The target is a bacterial NIPSNAP family containing protein, possibly just one domain of it.

Target sequence: MFLELRQYTTNPGQRDNWVQFMEETIIPFQVSKGMVIVGSFRGERERPDATQDENQYVWIRRFESESERERLYKAVYQSDEWVNNIAPRIPAMLDRDKIVVTRIEPTAASVIH

Starting nanobody, numbered sequentially along the chain: QVQLQESGGGLVQAGGSLRLSCAASGTISSDEMDGWYRQAPGKQREWVAGITLAGNTFYADFVKGRFTISRDNAKNTVFLQMNSLKPEDTAVYYCNRFDARIDITNYPWGKGTQVTVSS

Everything said here about structures and binding comes from computational predictions, with nothing measured.

With D99S in CDR3, the binder's predicted association with the target improved. The aspartate had only grazed the target's R96, and the serine made no lasting contact, so the contacts offer little explanation. A small neutral residue may simply have suited the loop better. D99S was carried forward.

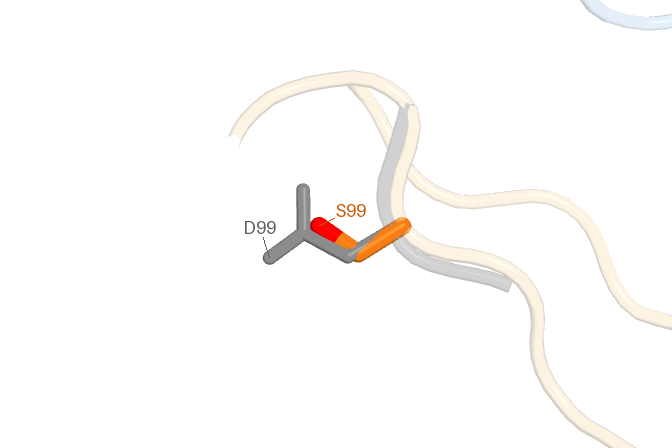
D99S on the binder, with no target residue near enough to draw; in the close-ups, old side chains are gray, new ones orange and target residues blue. Dashes in these pictures mark polar contacts in a single prediction; the text follows the consensus of the predictions, so the two can differ.

The binder was next altered by A100I and N106Y, both in CDR3, and its predicted grip loosened. I100 kept alanine's backbone hydrogen bond to the target's W82 and added packing against the helical residues W82, V83 and A87. Y106, however, lost the asparagine's hydrogen bonds to R96 and D97 in a target loop, although the binder's S99 gained a backbone bond to R96. Either the lost polar contacts or the bulk at 100 could have been responsible, and neither change was kept.

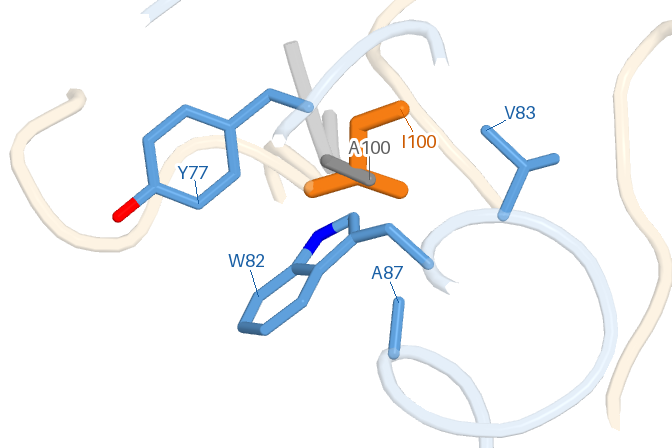
A100I beside the target's Y77, W82, V83 and A87.

Following N56L and F58Y in CDR2, the binder was expected to bind about as tightly as the running best. L56 rested against the target's N84, which the asparagine had scarcely reached. Y58 still lay on the target's P88, and its hydroxyl allowed a hydrogen bond to the backbone of N84. These extra contacts brought no net benefit, and the pair was dropped.

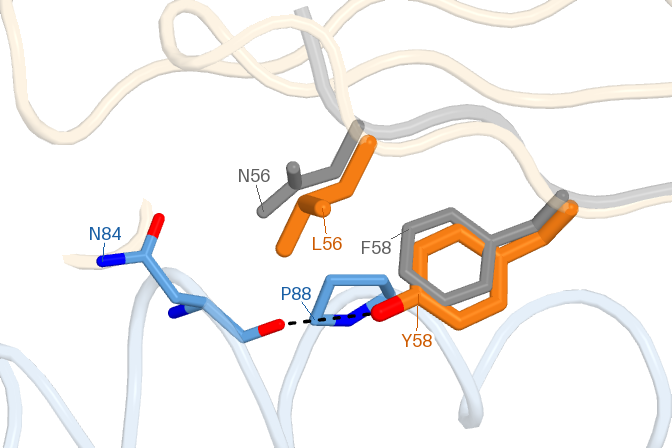
N56L and F58Y with the target's N84 and P88.

With R101S and I102L in CDR3, the modelled association strengthened. The arginine had only brushed the target's Y73 and Y77, whereas serine settled against Y77. I102 had lacked a stable contact, but leucine, which branches farther from the backbone, reached the target's hydrophobic I90 and I99. The binder's M33 also gained packing on P91, while its N106 lost the hydrogen bond to D97. Better nonpolar packing is a plausible reason, though this trial could not divide the credit. Both changes joined the running best.

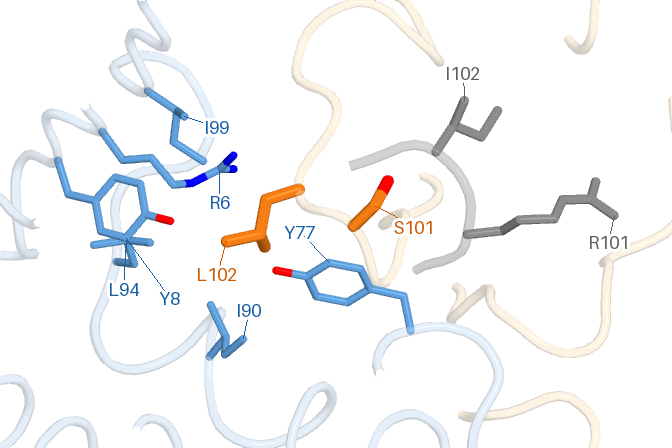
R101S and I102L near the target's R6, Y8, Y77, I90, L94 and I99, with the old binder laid onto the new pose.

The change L53F in CDR2 tightened the predicted grip. Neither leucine nor phenylalanine touched the target consistently, so the effect was probably indirect. Next door, the binder's T52 came to rest on the target's P88, and in CDR3, D103 formed a salt bridge with the target's R6. The ring may have shifted how the loops sat. L53F was kept.

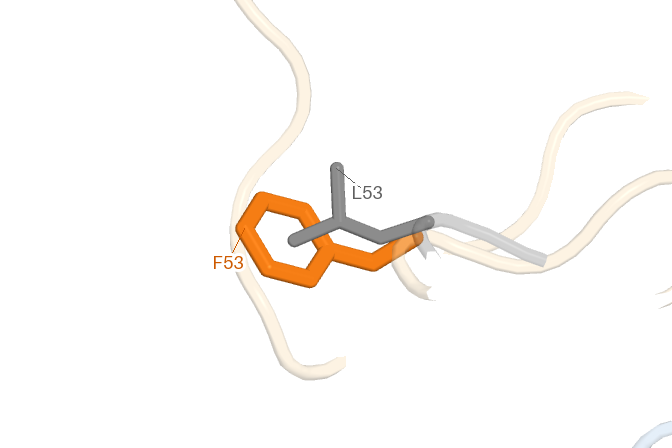
L53F, with no target residue close enough to be drawn.

Following R97G at the base of CDR3, the binder was predicted to bind far less tightly. The arginine had hardly met the target's R96, while glycine made a backbone hydrogen bond to it. The binder's Y37 and F98 even gained packing, on R96 and I90 respectively. The contacts therefore do not explain the result. Glycine frees the backbone, and the arginine may have been supporting the shape of CDR3. The binder kept R97.

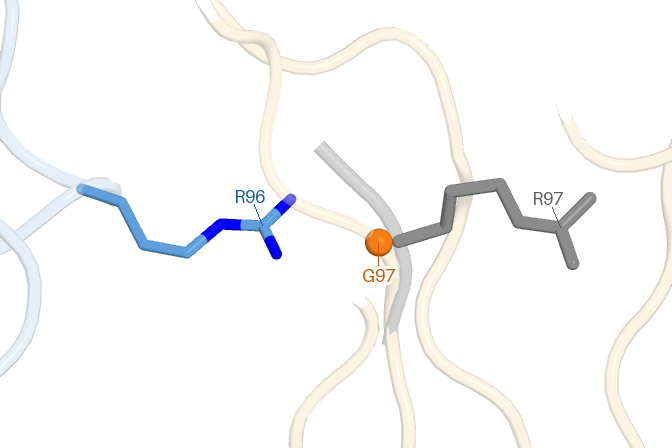
The binder's R97G next to the target's R96.

With F98Q in CDR3, the association improved in the model. Phenylalanine had lain against the target's P91 and R96. Glutamine gave up P91 but stayed against R96 and hydrogen bonded to it, something a phenyl ring cannot do. Further along the loop, A100 gained packing on the target's V83 and S101 gained a backbone bond to R96, although the framework residue W109 lost its packing on D97. An amide seems a better partner for this arginine, and F98Q was carried forward.

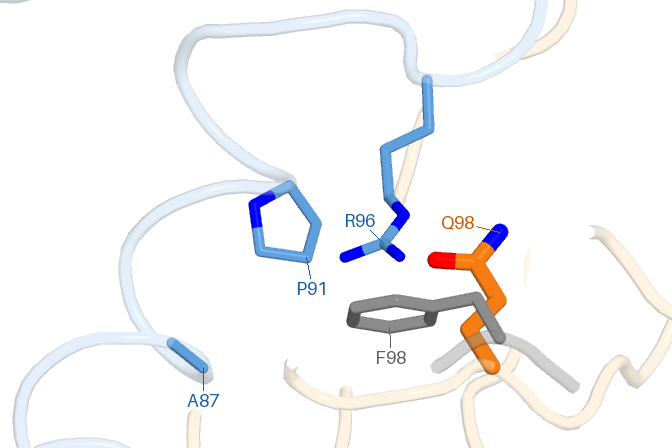
F98Q among the target's A87, P91 and R96.

The binder was then altered by F58P in CDR2, which loosened its computed hold. Phenylalanine had covered the target's helical P88 and R89, while proline reached only P88. The binder's W109 regained packing on D97, but M33 came off A87, A100 came off V83, and S101 lost its bond to R96. Proline offers less surface and restricts the backbone, which may have unsettled contacts well beyond its own. F58 stayed.

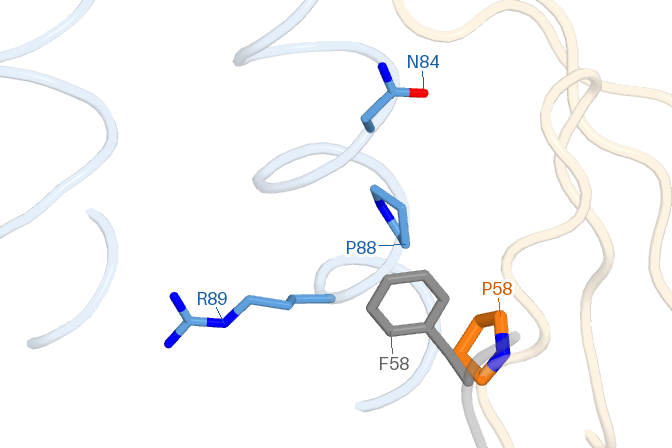
F58P with the target's N84, P88 and R89.

Following N106W in CDR3, the binder was expected to bind less tightly. The asparagine had been hydrogen bonded to the target's D97 in the running best, and tryptophan found no stable contact. The binder's N96 gained a hydrogen bond to the target's R96 and W109 packed on D97, but S99 and S101 lost their backbone bonds to R96, and A100 left V83. Like tyrosine earlier, a large aromatic apparently could not replace the small amide, so N106 was retained.

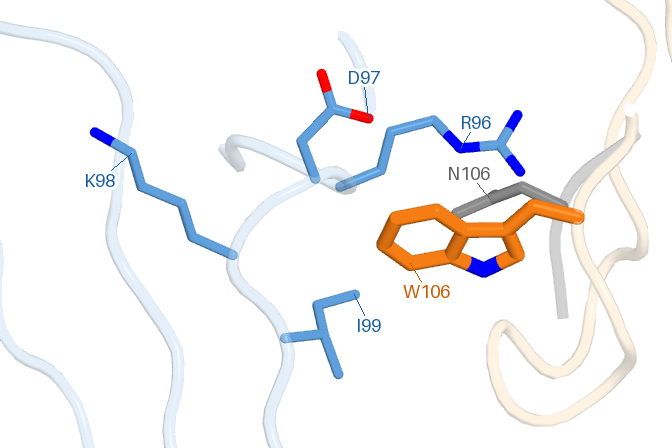
N106W beside the target's R96, D97, K98 and I99.

With S101R and I104S in CDR3, the predicted association held about level. Arginine kept the backbone bond to the target's R96 and extended the packing from Y77 to Y73, but brought its positive charge near the target's R69. S104 only skimmed the target's I99, where isoleucine had packed. Gains and losses may have cancelled, or neither side chain mattered much. The running best was unchanged.

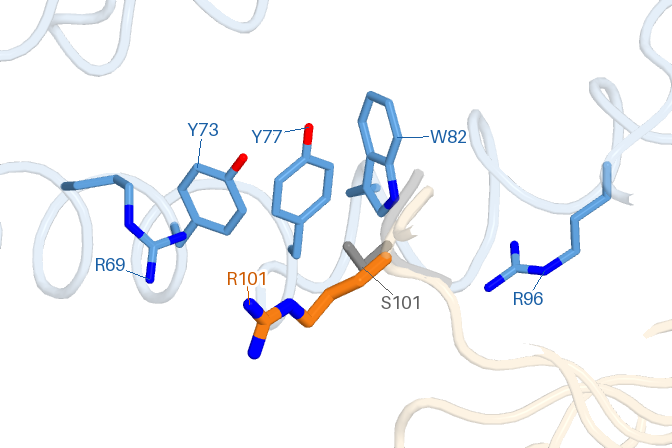
S101R near the target's R69, Y73, Y77, W82 and R96.

Altering the binder by S99W and L102W in CDR3 weakened its modelled grip. W99 lost the backbone bond that serine had by then formed with the target's R96. W102 lay against I90, R96 and I99, but gave up leucine's backbone bond to R6 and its packing on Y8, both in a target strand. Two large rings may have been too much for this loop, though neither can be blamed individually. Both were discarded.

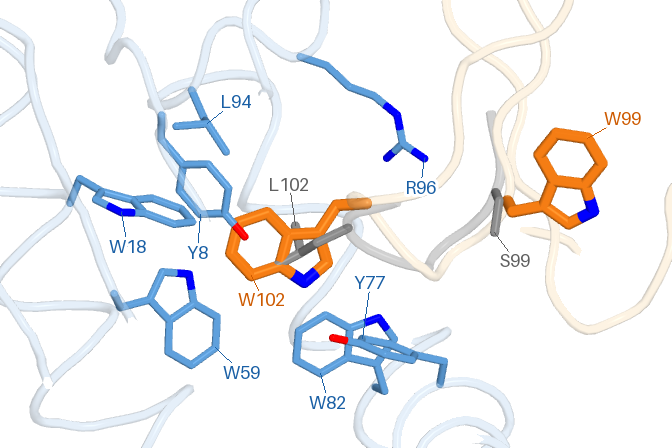
S99W and L102W with the target's Y8, W18, W59, Y77, W82, L94 and R96.

Following F58Y, this time alone, the binder was predicted to bind less tightly. Tyrosine again packed on the target's P88 and hydrogen bonded to the backbone of N84, but it lost phenylalanine's contact with R89. The binder's W109 gained packing on D97. The hydroxyl may have drawn the ring away from a better position. The earlier neutral result had included N56L and a different running best, so the two trials need not conflict. F58 was kept.

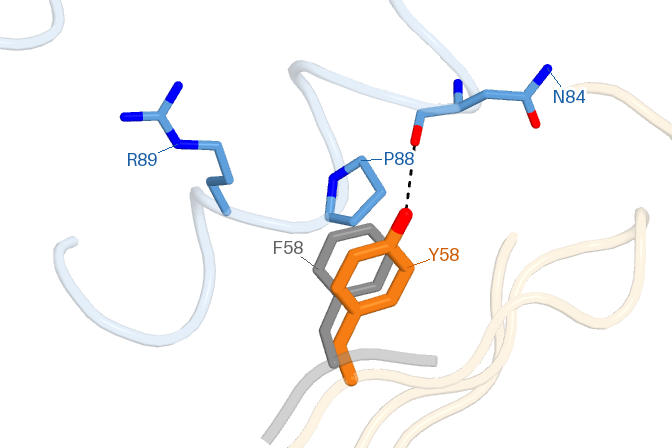
F58Y alongside the target's N84, P88 and R89.

With A100D in CDR3, the predicted association deteriorated sharply. Alanine had made a backbone hydrogen bond to the target's W82 and packed on V83. With aspartate, the model could not place the binder reliably, so there were no new contacts to interpret. Pressing a carboxylate against this largely nonpolar stretch of helix would probably cost it its surrounding water with little in return. The change was dropped.

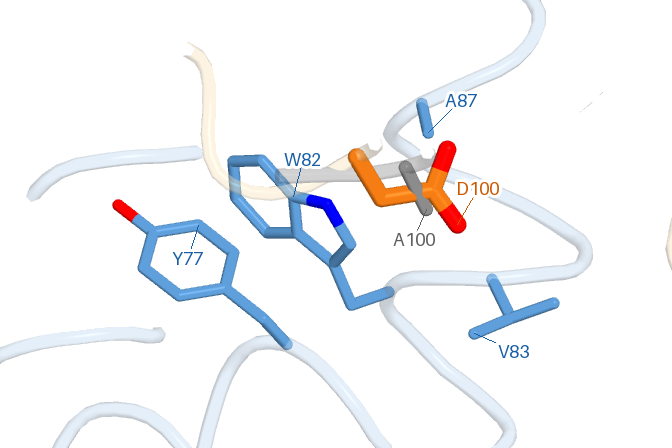
A100D with the target's Y77, W82, V83 and A87.

The binder was altered by L102F in CDR3, leaving its predicted grip about as it was. Phenylalanine kept the contact with the target's I90 and traded leucine's contacts with R6 and Y8 for packing on A87 and R96. The neighboring S101 lost its backbone bond to R96. The site seemed to accept a ring of this size without rewarding it, and leucine remained.

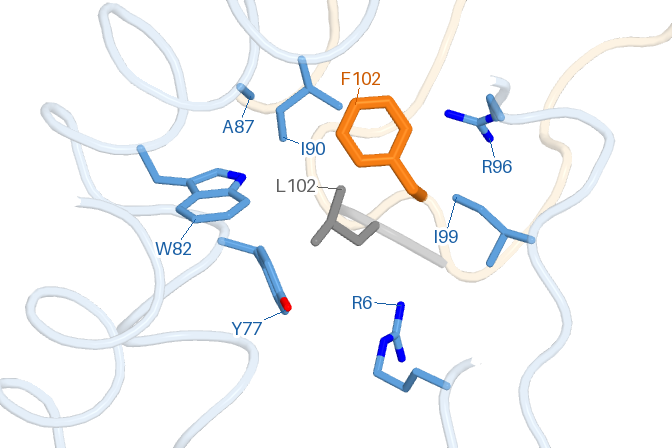
L102F among the target's R6, Y77, W82, A87, I90, R96 and I99.

Following I104R in CDR3, the binder was expected to bind about as tightly as the running best. Isoleucine's packing on the target's I99 gave way to a glancing contact with R96, and the binder's A100 came off V83. Together with the earlier serine, this suggested that packing from position 104 contributed little. I104R was not adopted.

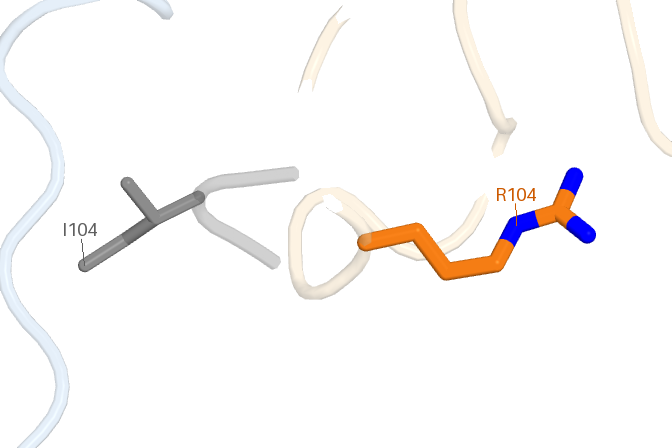
I104R, with the old binder laid onto the new pose and no target residue near enough to draw.

With D103G in CDR3, the computed association weakened. Aspartate had formed a salt bridge with R6 on the target's strand, whereas glycine made only faint contact with the target's R6 and V101. The binder's A100 also lost its packing on V83. Losing the charge pair is the likeliest reason, perhaps compounded by a more flexible loop. D103 stayed.

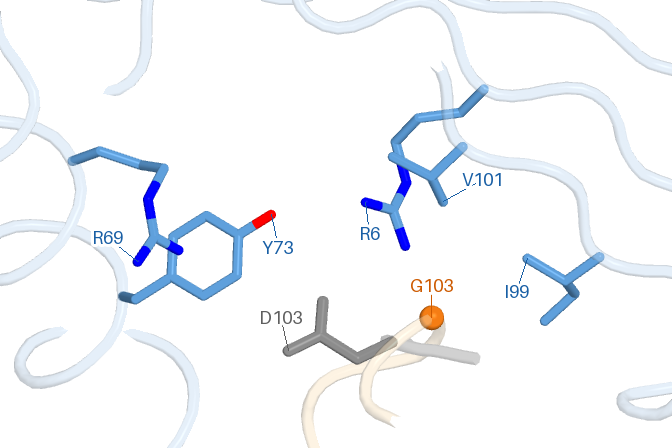
D103G near the target's R6, R69, Y73, I99 and V101.

The change L102M in CDR3 left the modelled grip much the same. Methionine, flexible and similar in size to leucine, still packed on the target's I90 but lacked the contacts with R6 and Y8. Those two contacts thus looked dispensable. The running best kept its leucine.

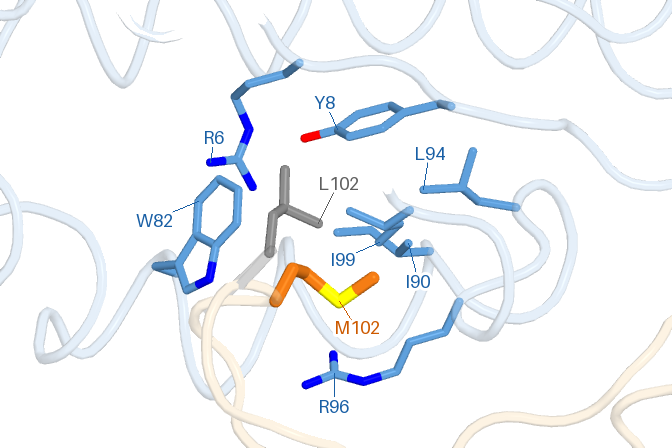
L102M with the target's R6, Y8, W82, I90, L94, R96 and I99.

Following A100M in CDR3, the binder was predicted to bind less tightly. Methionine preserved the backbone bond to the target's W82 and packed on both V83 and A87. The binder's N56 gained a hydrogen bond to N84 and W109 packed on D97, but M33 lost A87, T52 lost P88 and S101 lost its bond to R96. A larger side chain probably wedged the binder away from its other contacts, which would also fit the earlier isoleucine. Alanine was retained.

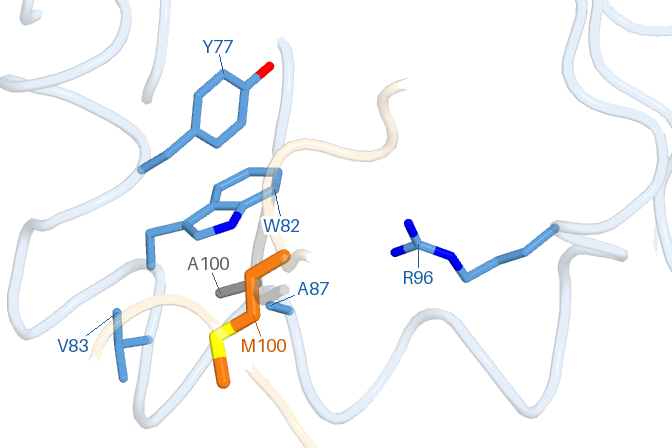
A100M beside the target's Y77, W82, V83, A87 and R96.

With L102T in CDR3, the predicted association was essentially unchanged. Threonine gave up leucine's packing on the target's Y8 and I90, but hydrogen bonded to R6 and packed on I99. Even a small, partly polar residue could evidently find partners here, so no single contact from this position seemed essential. L102T was not carried forward.

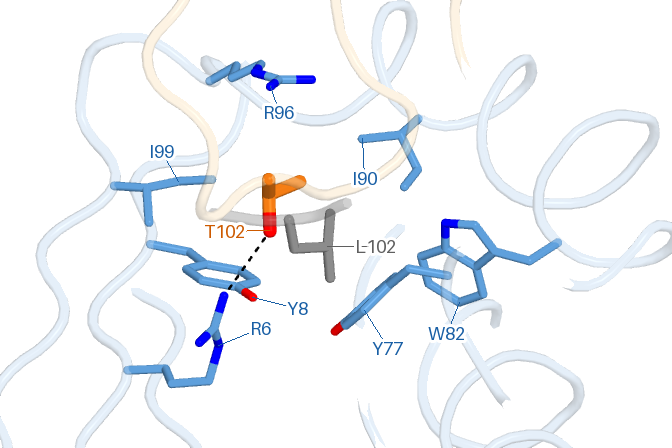
L102T among the target's R6, Y8, Y77, W82, I90, R96 and I99.

The best design overall combined L53F, F98Q, D99S, R101S and I102L. It was predicted to bind far better than the starting nanobody, with moderate confidence in the modelled interface.

Final sequence: QVQLQESGGGLVQAGGSLRLSCAASGTISSDEMDGWYRQAPGKQREWVAGITFAGNTFYADFVKGRFTISRDNAKNTVFLQMNSLKPEDTAVYYCNRQSASLDITNYPWGKGTQVTVSS

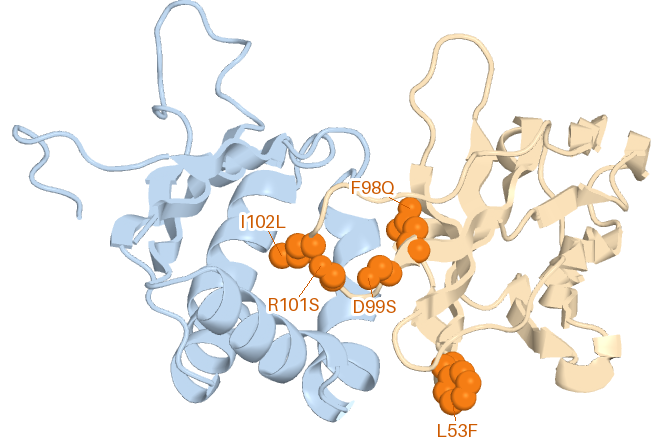
The whole final complex, with the target pale blue, the binder pale orange and the side chains that differ from the start shown as orange spheres.

The predictions favor a binder whose CDR3 meets the target's loop at R96 and D97 with polar groups. That means glutamine at binder position 98, backbone hydrogen bonds from 99 and 101, and asparagine at 106, joined by the framework's W109. Serine was preferred to aspartate at 99. They also favor aspartate at 103, paired with the target's R6, and a small alanine at 100, where the binder's backbone meets the target's W82.

The target's helical surface from A87 to A92 was covered by the binder's M33, W47, T52 and F58, and at 58 phenylalanine did better than tyrosine or proline. Phenylalanine at 53 and arginine at 97 were favored despite making little or no direct contact. There was more freedom at 102, where leucine, phenylalanine, methionine and threonine fared alike, and apparently at 101 and 104.

The predictions argue most strongly against aspartate at 100 and glycine at 97. They also disfavor extra bulk at 100, large aromatics at 106, glycine at 103, and tryptophans at 99 and 102 together.